Q: What chemical problem does this site on the Micromonospora flavin reductase pose?

A: A minibinder must cover a largely helical surface where greasy side chains lie beside hydroxyl groups and charges. Burying the first kind pays, but covering the second without offering a partner carries a cost. The binding changes and structures described here come from calculation, not measurement.

Q: The target sequence is MSALVERLLSPPVNPGGRHQPARPSWDCQVCAGPWPCPAGRTELHGTFAGDKVGLSMHMGVVLHLAVHEISPDVDGQLFGRFVTWTR

The starting binder is NILEKILEFLKLIKKFGPKTMAPMLDFIKDQLDDLSPEQQEAVDTAFDKVKEEGKVDEAIELIKKLKKQ

Here is the predicted structure of the unmutated complex.
Amino acid sequence: MSALVERLLSPPVNPGGRHQPARPSWDCQVCAGPWPCPAGRTELHGTFAGDKVGLSMHMGVVLHLAVHEISPDVDGQLFGRFVTWTR
Amino acid sequence: NILEKILEFLKLIKKFGPKTMAPMLDFIKDQLDDLSPEQQEAVDTAFDKVKEEGKVDEAIELIKKLKKQ
Repeated sequence: MSALVERLLSPPVNPGGRHQPARPSWDCQVCAGPWPCPAGRTELHGTFAGDKVGLSMHMGVVLHLAVHEISPDVDGQLFGRFVTWTR
Repeated sequence: NILEKILEFLKLIKKFGPKTMAPMLDFIKDQLDDLSPEQQEAVDTAFDKVKEEGKVDEAIELIKKLKKQ
């Protein structure tokens, strides 16, 4: 089983959303800018439907996937990009 | 159930390492509303054990005990 097949079988980081990150760049596959893009954030808020704690926890896990692929993280800018907007 | 979410989060910290997940603890704690005084004390203690001592298993057990009440 190739790594590509395993990636295709992994659940998406934006469950039910159209705006998914490309790996390893973490650019949005739809917008081509940095993910989570504004539309992706809107989708995630809708998916978690007012469960801000759950959304924050989800994005914390996503951040830790991204930090292994996005380099370097200058002064914690990735925490703001991935997590802080979930408040 | 907020205690189940906290327990799931602590299990993720155990899996990925407290060093990499520790910044999330304060962010999550600041968003926890509507906890009873007993629940808040347990969450504060559990998160401090992780932050200050890296004792994720003890934090998990503390929250499990509270959830069973």

How do they meet?

A: The binder's first helix lies against the target's Val53, Met57 and Val61, with a salt bridge from binder Lys5 to target Asp51. Its second helix covers the target's Ser56, Gly60, Phe79 and Val83. Throughout, mutated residues are the binder's, and the residues they touch are the target's.

Q: What happens with Phe9 to Trp, Met21 to Leu and Leu32 to Gln?

A: Predicted binding is weaker. Trp9, in the first helix, reaches beyond Met57 to Gly60 and Val61, and Leu21, in the second, rests on His64. But polar Gln32, in the following loop, only grazes Val53, which may cancel those gains.

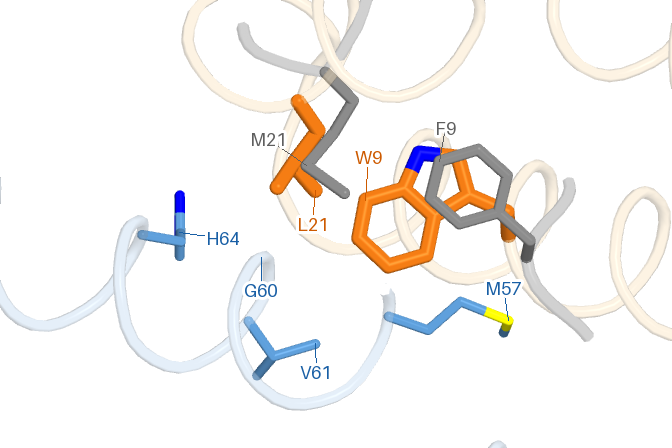
Phe9 to Trp and Met21 to Leu by Met57, Gly60, Val61 and His64, with old side chains gray, new ones orange and target residues blue. Dashes in these pictures mark polar contacts in a single prediction; the description keeps to bonds found in a majority of the models.

Q: And Met21 to Phe, Met24 to Thr and Phe27 to Asn?

A: The modelled interaction is about unchanged, so the start remains the working design. Phe21 settles against Val61 and His64, while Thr24 keeps only Gly60. Asn27, also in the second helix, trades the ring's broad packing for hydrogen bonds to Ser56 and Arg87. Gains and losses seem to balance.

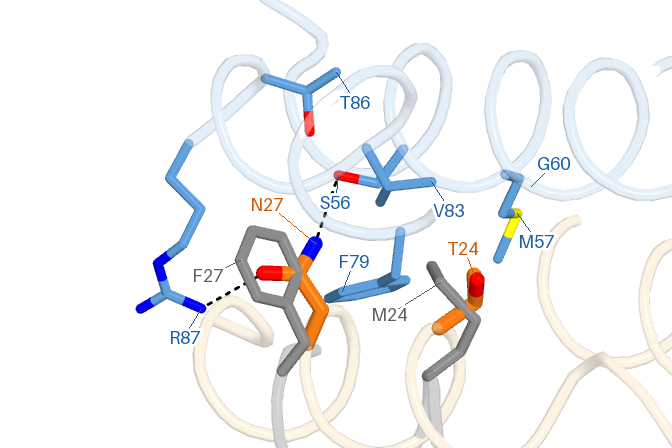
Phe27 to Asn and Met24 to Thr near Ser56, Gly60, Phe79 and Arg87.

Q: What about Ile2 to Met, Met24 to Lys and Phe27 to Glu?

A: This is strongly disfavored by the calculation, which finds no reliable binding arrangement. Ile2 normally touches Val53, and both Met24 and Phe27 cover Phe79 and Val83. Burying two charges on that greasy patch is plausibly costly.

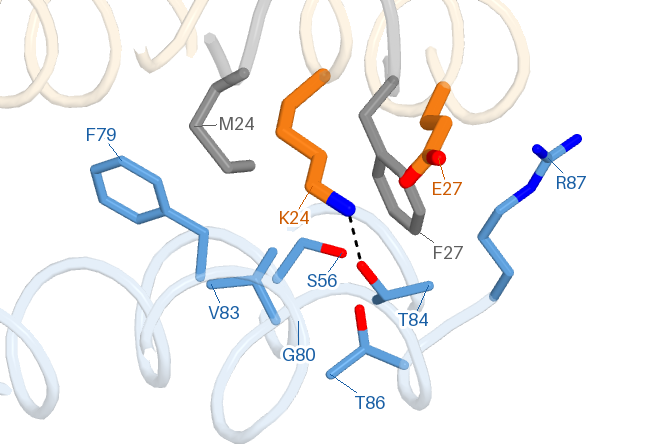
Phe27 to Glu and Met24 to Lys beside Phe79, Val83 and Arg87.

Q: Met21 to Asn, Met24 to Asn and Leu32 to Tyr?

A: The variant is much less likely to bind, by the model, and its placement is uncertain. Two short amides may cover the surface around Gly60 poorly, though the bulkier tyrosine near Val53 could also matter.

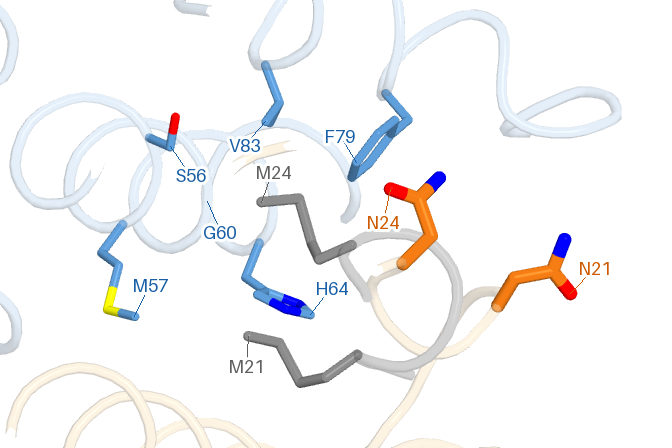
Met24 to Asn and Met21 to Asn near Gly60, His64 and Phe79.

Q: How do Thr20 to Leu, Met21 to Tyr and Phe27 to Thr fare?

A: The predicted effect is negative. Leu20, in the loop before the second helix, shifts from His64 to Leu63, and Tyr21 hydrogen-bonds to Gly60's backbone. Little Thr27 reaches only Arg87, and losing the ring's other partners probably hurts.

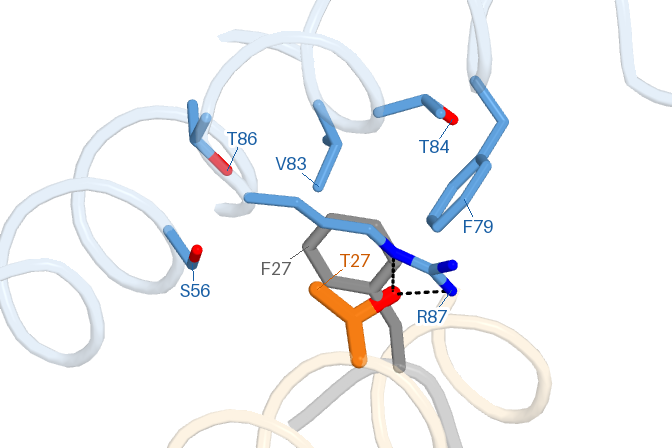
Phe27 to Thr with Ser56, Phe79, Val83 and Arg87.

Q: Leu12 to Val, Ile28 to Leu and Leu32 to Pro?

A: Predicted binding is far weaker, with no trustworthy complex. The original residues touch Val61 from the first helix, Val53, Ser56 and Met57 from the second, and Val53 from the loop. All replacements are nonpolar, so shape or proline's backbone constraint may be responsible.

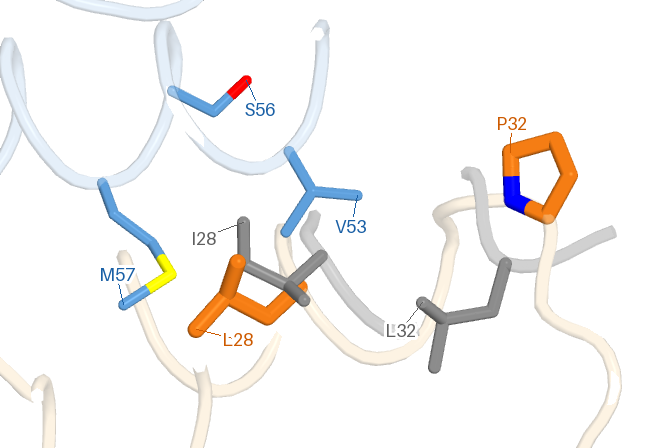
Ile28 to Leu and Leu32 to Pro by Val53, Ser56 and Met57.

Q: What of Leu12 to Ile, Thr20 to Ile and Phe27 to Tyr?

A: The modelled interaction gets weaker. Yet Ile12 adds Leu4 and Val5, Ile20 adds Val67, and Tyr27 keeps the ring's packing while hydrogen-bonding to Thr86 and nearby backbone. Binder Ile28 loses Ser56, but the contacts do not really explain the decline.

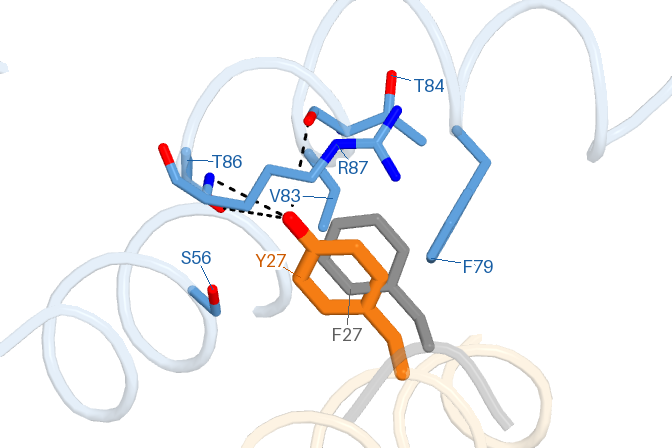
Phe27 to Tyr among Phe79, Thr84, Thr86 and Arg87.

Q: And Phe27 to Asn, Ile28 to Val and Gln31 to Asn?

A: The calculation disfavors them. Asn27 hydrogen-bonds to Ser56, Thr86 and Val83's backbone. However, Val28 retains only Val53, and Asn31, late in the second helix, touches Lys52 instead of bonding to Ser56. Shortening three side chains may leave the fit loose.

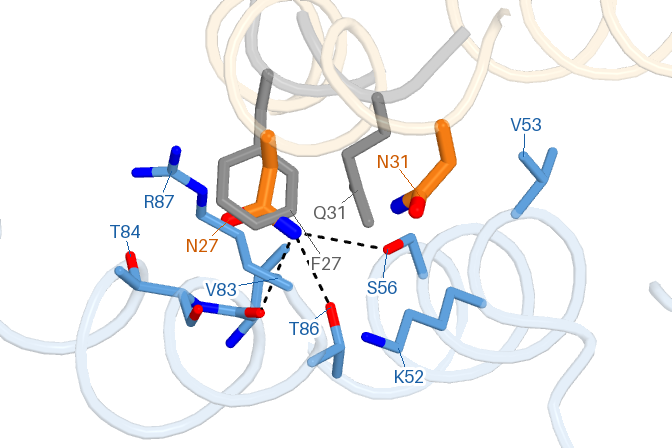
Phe27 to Asn and Gln31 to Asn near Lys52, Ser56 and Thr86.

Q: Phe9 to Tyr, Leu12 to Ala and Met24 to Phe?

A: Binding is predicted to weaken. Tyr9 adds Val61, and Phe24 adds Ser56 and Met57, but Ala12 merely brushes Val61. Trimming that leucine could cost more than the rings supply.

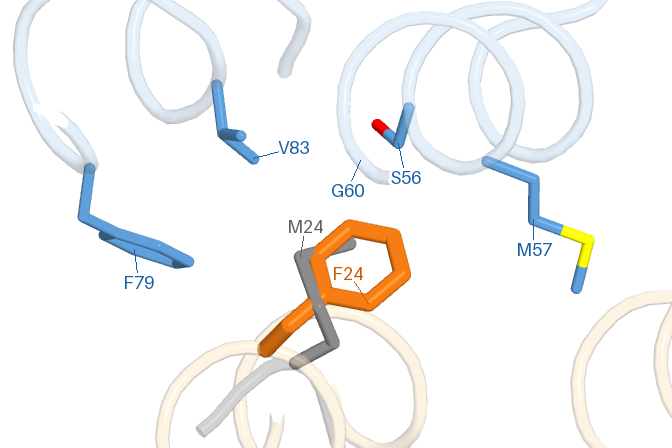
Met24 to Phe against Ser56, Met57, Gly60, Phe79 and Val83.

Q: How about Lys5 to Ala, Phe27 to Thr and Gln31 to Phe?

A: The predicted effect is strongly negative, and the binder has no dependable placement. The mutations remove the salt bridge to Asp51, the ring over Phe79 and the amide bonded to Ser56. Any of these losses could contribute.

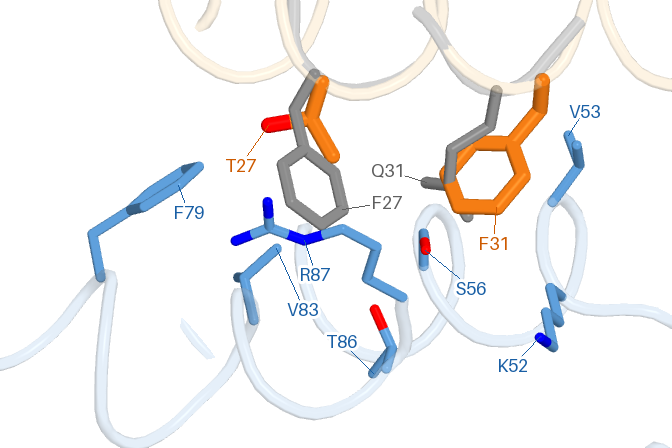
Phe27 to Thr and Gln31 to Phe, laid onto the earlier design's pose, near Lys52, Ser56 and Phe79.

Q: Phe16 to Tyr, Gln31 to Met and Leu32 to Pro?

A: By the model, this variant is less likely to bind. Tyr16, in the first helix, moves from Val61 to His64. Met31 swaps the Ser56 bond for packing on Lys52 and Val53, while Pro32 lets go of the target. Binder Lys5 and Ile28 both lose Met57, suggesting poorer coverage there.

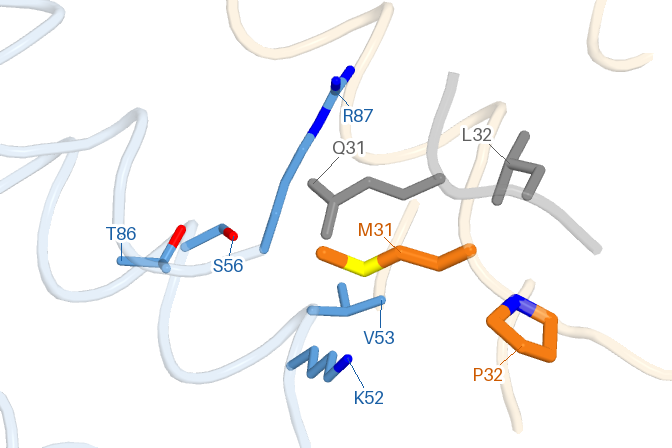
Gln31 to Met and Leu32 to Pro by Lys52, Val53 and Ser56.

Q: And Leu12 to Ile, Met24 to Arg and Ile28 to Val?

A: Predicted binding drops sharply, leaving no credible complex. Ile12 and Val28 each allowed one in earlier variants, so suspicion falls on Arg24, a long charged residue where methionine meets Gly60, Phe79 and Val83.

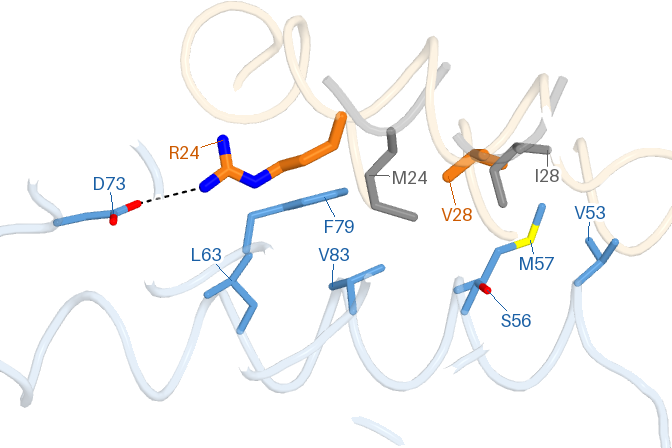
Met24 to Arg and Ile28 to Val near Val53, Met57, Phe79 and Val83.

Q: What about Phe27 to Leu, Ile28 to Met and Leu32 to Ile?

A: The modelled interaction weakens. Leu27 keeps just Phe79 and Arg87, Met28 loses Ser56, and Ile32 no longer holds Val53. Staying hydrophobic apparently does not preserve the fit.

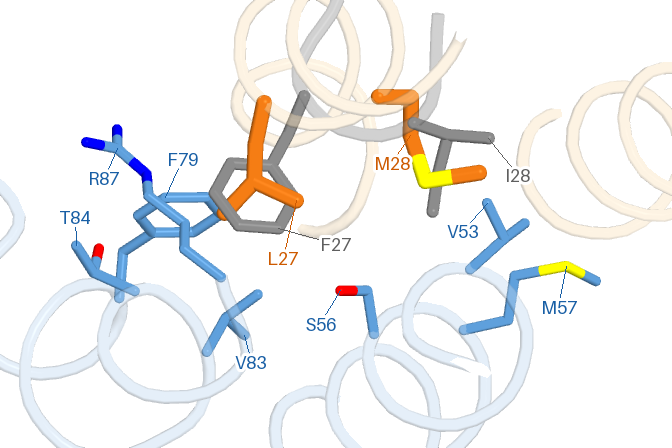
Phe27 to Leu and Ile28 to Met by Val53, Met57, Phe79 and Arg87.

Q: Met21 to Phe, Pro23 to Arg and Met24 to Thr?

A: Predicted binding is much stronger, and this becomes the working design. Phe21 covers Val61 and His64, where methionine scarcely reached the target. Thr24 sits on Gly60, and binder Thr20 now hydrogen-bonds to His64. Arg23, early in the second helix, lies against Phe79 as proline did. Phe21 and Thr24 made no net difference alongside Asn27, so Arg23, keeping Phe27, or both probably matter.

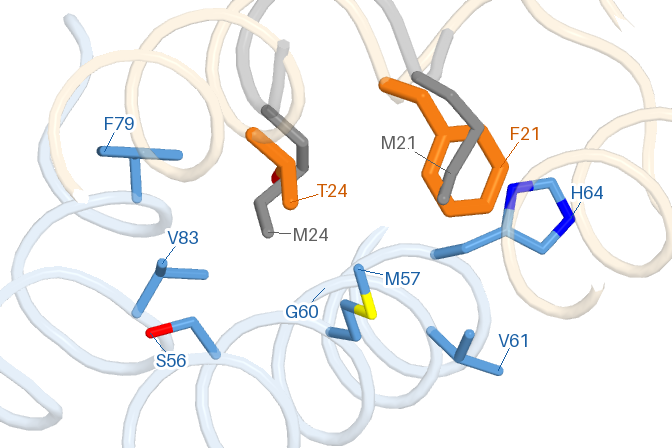
Met24 to Thr and Met21 to Phe beside Gly60, Val61, His64 and Phe79.

Q: From there, Phe21 to Tyr, Phe27 to Leu and Leu32 to Ile?

A: The predicted effect is negative. Tyr21 adds Gly60, and Ile32 skims Val53 just as leucine does in the working design. Leu27 gives up Ser56 and Thr84 without forming hydrogen bonds, a plausible source of the loss.

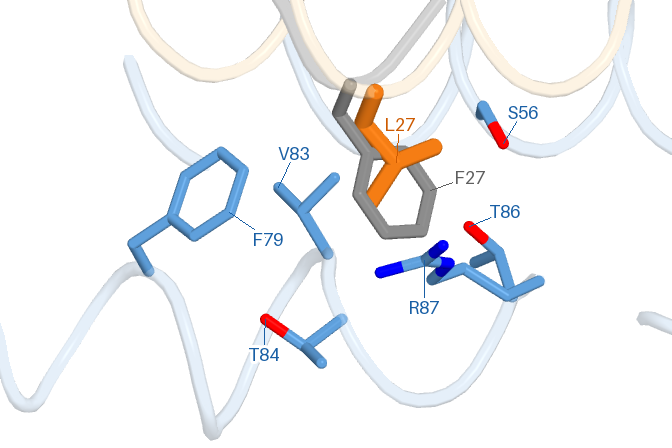
Phe27 to Leu with Ser56, Phe79, Val83, Thr84 and Arg87.

Q: And Asn1 to Ser, Phe27 to Gln and Gln31 to Leu?

A: The calculation favors this variant, making it the working design. Position 1, at the chain's tip, stays clear of the target. Gln27 gives up Phe79 and Thr84 but hydrogen-bonds to Ser56, Thr86 and Val83's backbone. Leu31 drops its own Ser56 bond to pack against Lys52, Val53 and Arg87. The two appear complementary, although neither is tested alone.

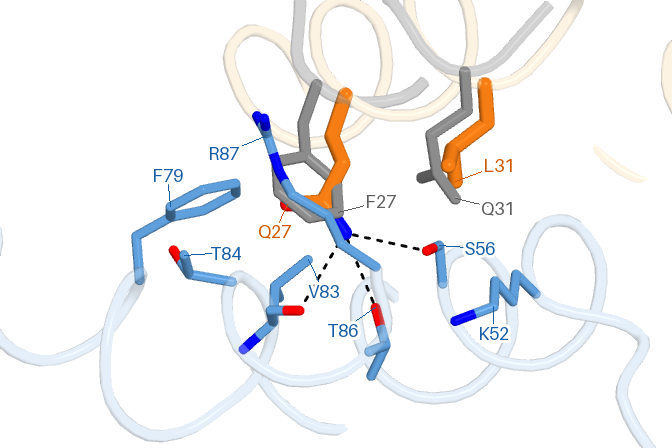
Phe27 to Gln and Gln31 to Leu among Lys52, Ser56, Val83, Thr86 and Arg87.

Q: Arg23 to Glu, Thr24 to Ile and Gln27 to His?

A: The modelled interaction gets much weaker. Glu23 cannot donate the hydrogen bond that Arg23 makes to Gly76's backbone in the working design, and His27 loses the one to Val83's backbone. Ile24 gains Phe79 and Val83, but binder Phe16 and Phe21 both leave Val61, perhaps because the added bulk shifts the binder.

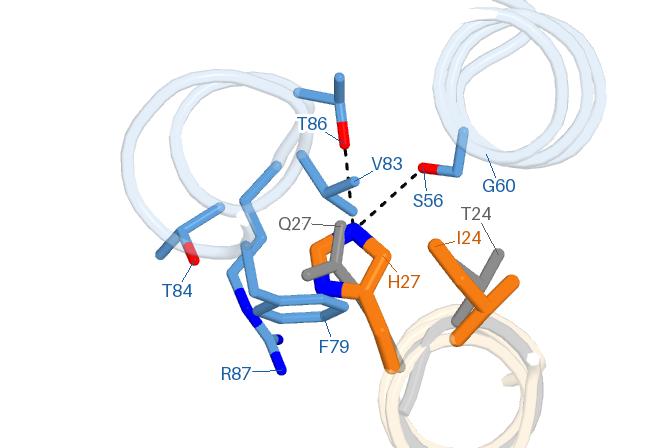
Gln27 to His and Thr24 to Ile near Ser56, Gly60, Phe79 and Val83.

Q: Leu66 to Val, Lys68 to Ala and Gln69 to Asn?

A: Predicted binding is essentially the same, and the working design stays. These positions, in the fourth helix and the tail, make no lasting target contact before or after.

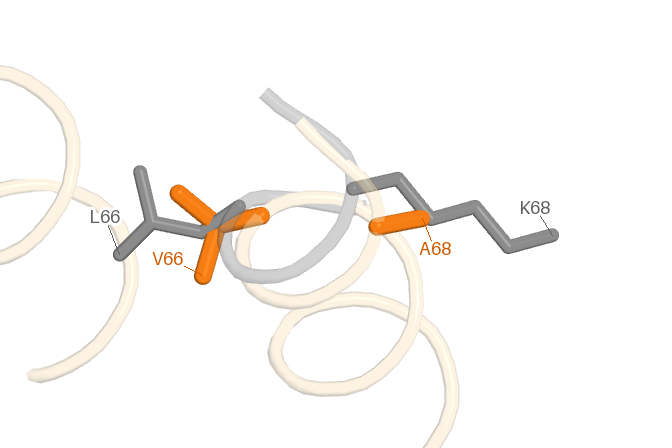
Leu66 to Val and Lys68 to Ala, with no target residue close enough to draw.

Q: Which design comes out best?

A: The one carrying Ser1, Phe21, Arg23, Thr24, Gln27 and Leu31. Its predicted binding is far stronger than the start's, and its interface is modelled with confidence.

Its sequence is SILEKILEFLKLIKKFGPKTFARTLDQIKDLLDDLSPEQQEAVDTAFDKVKEEGKVDEAIELIKKLKKQ

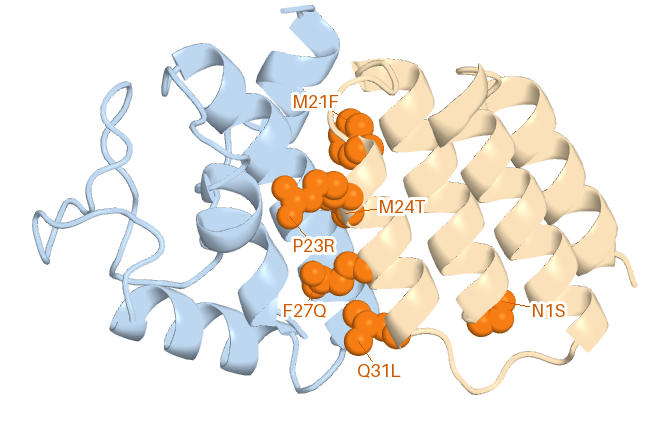
The whole final complex, with the target pale blue, the binder pale orange and side chains that differ from the start as orange spheres.

Q: What does this target want from a binder?

A: The predictions favor nonpolar cover over the target's Val53, Met57 and Val61, supplied by binder Ile2, Phe9, Phe16, Phe21, Ile28, Leu31 and Leu32. Around it they favor well-placed polar partners: binder Lys5 for target Asp51, Thr20 for His64, Arg23 for Gly76's backbone, and Gln27 for Ser56 and Thr86. Small, neutral Thr24 suits the spot over target Gly60 when accompanied by Phe21 and Arg23.

They disfavor variants with a positive charge at binder position 24, proline at 32, or leucine or threonine at 27, and extra contacts alone do not ensure stronger predicted binding. Because the mutations come in groups, these preferences are best read as combinations.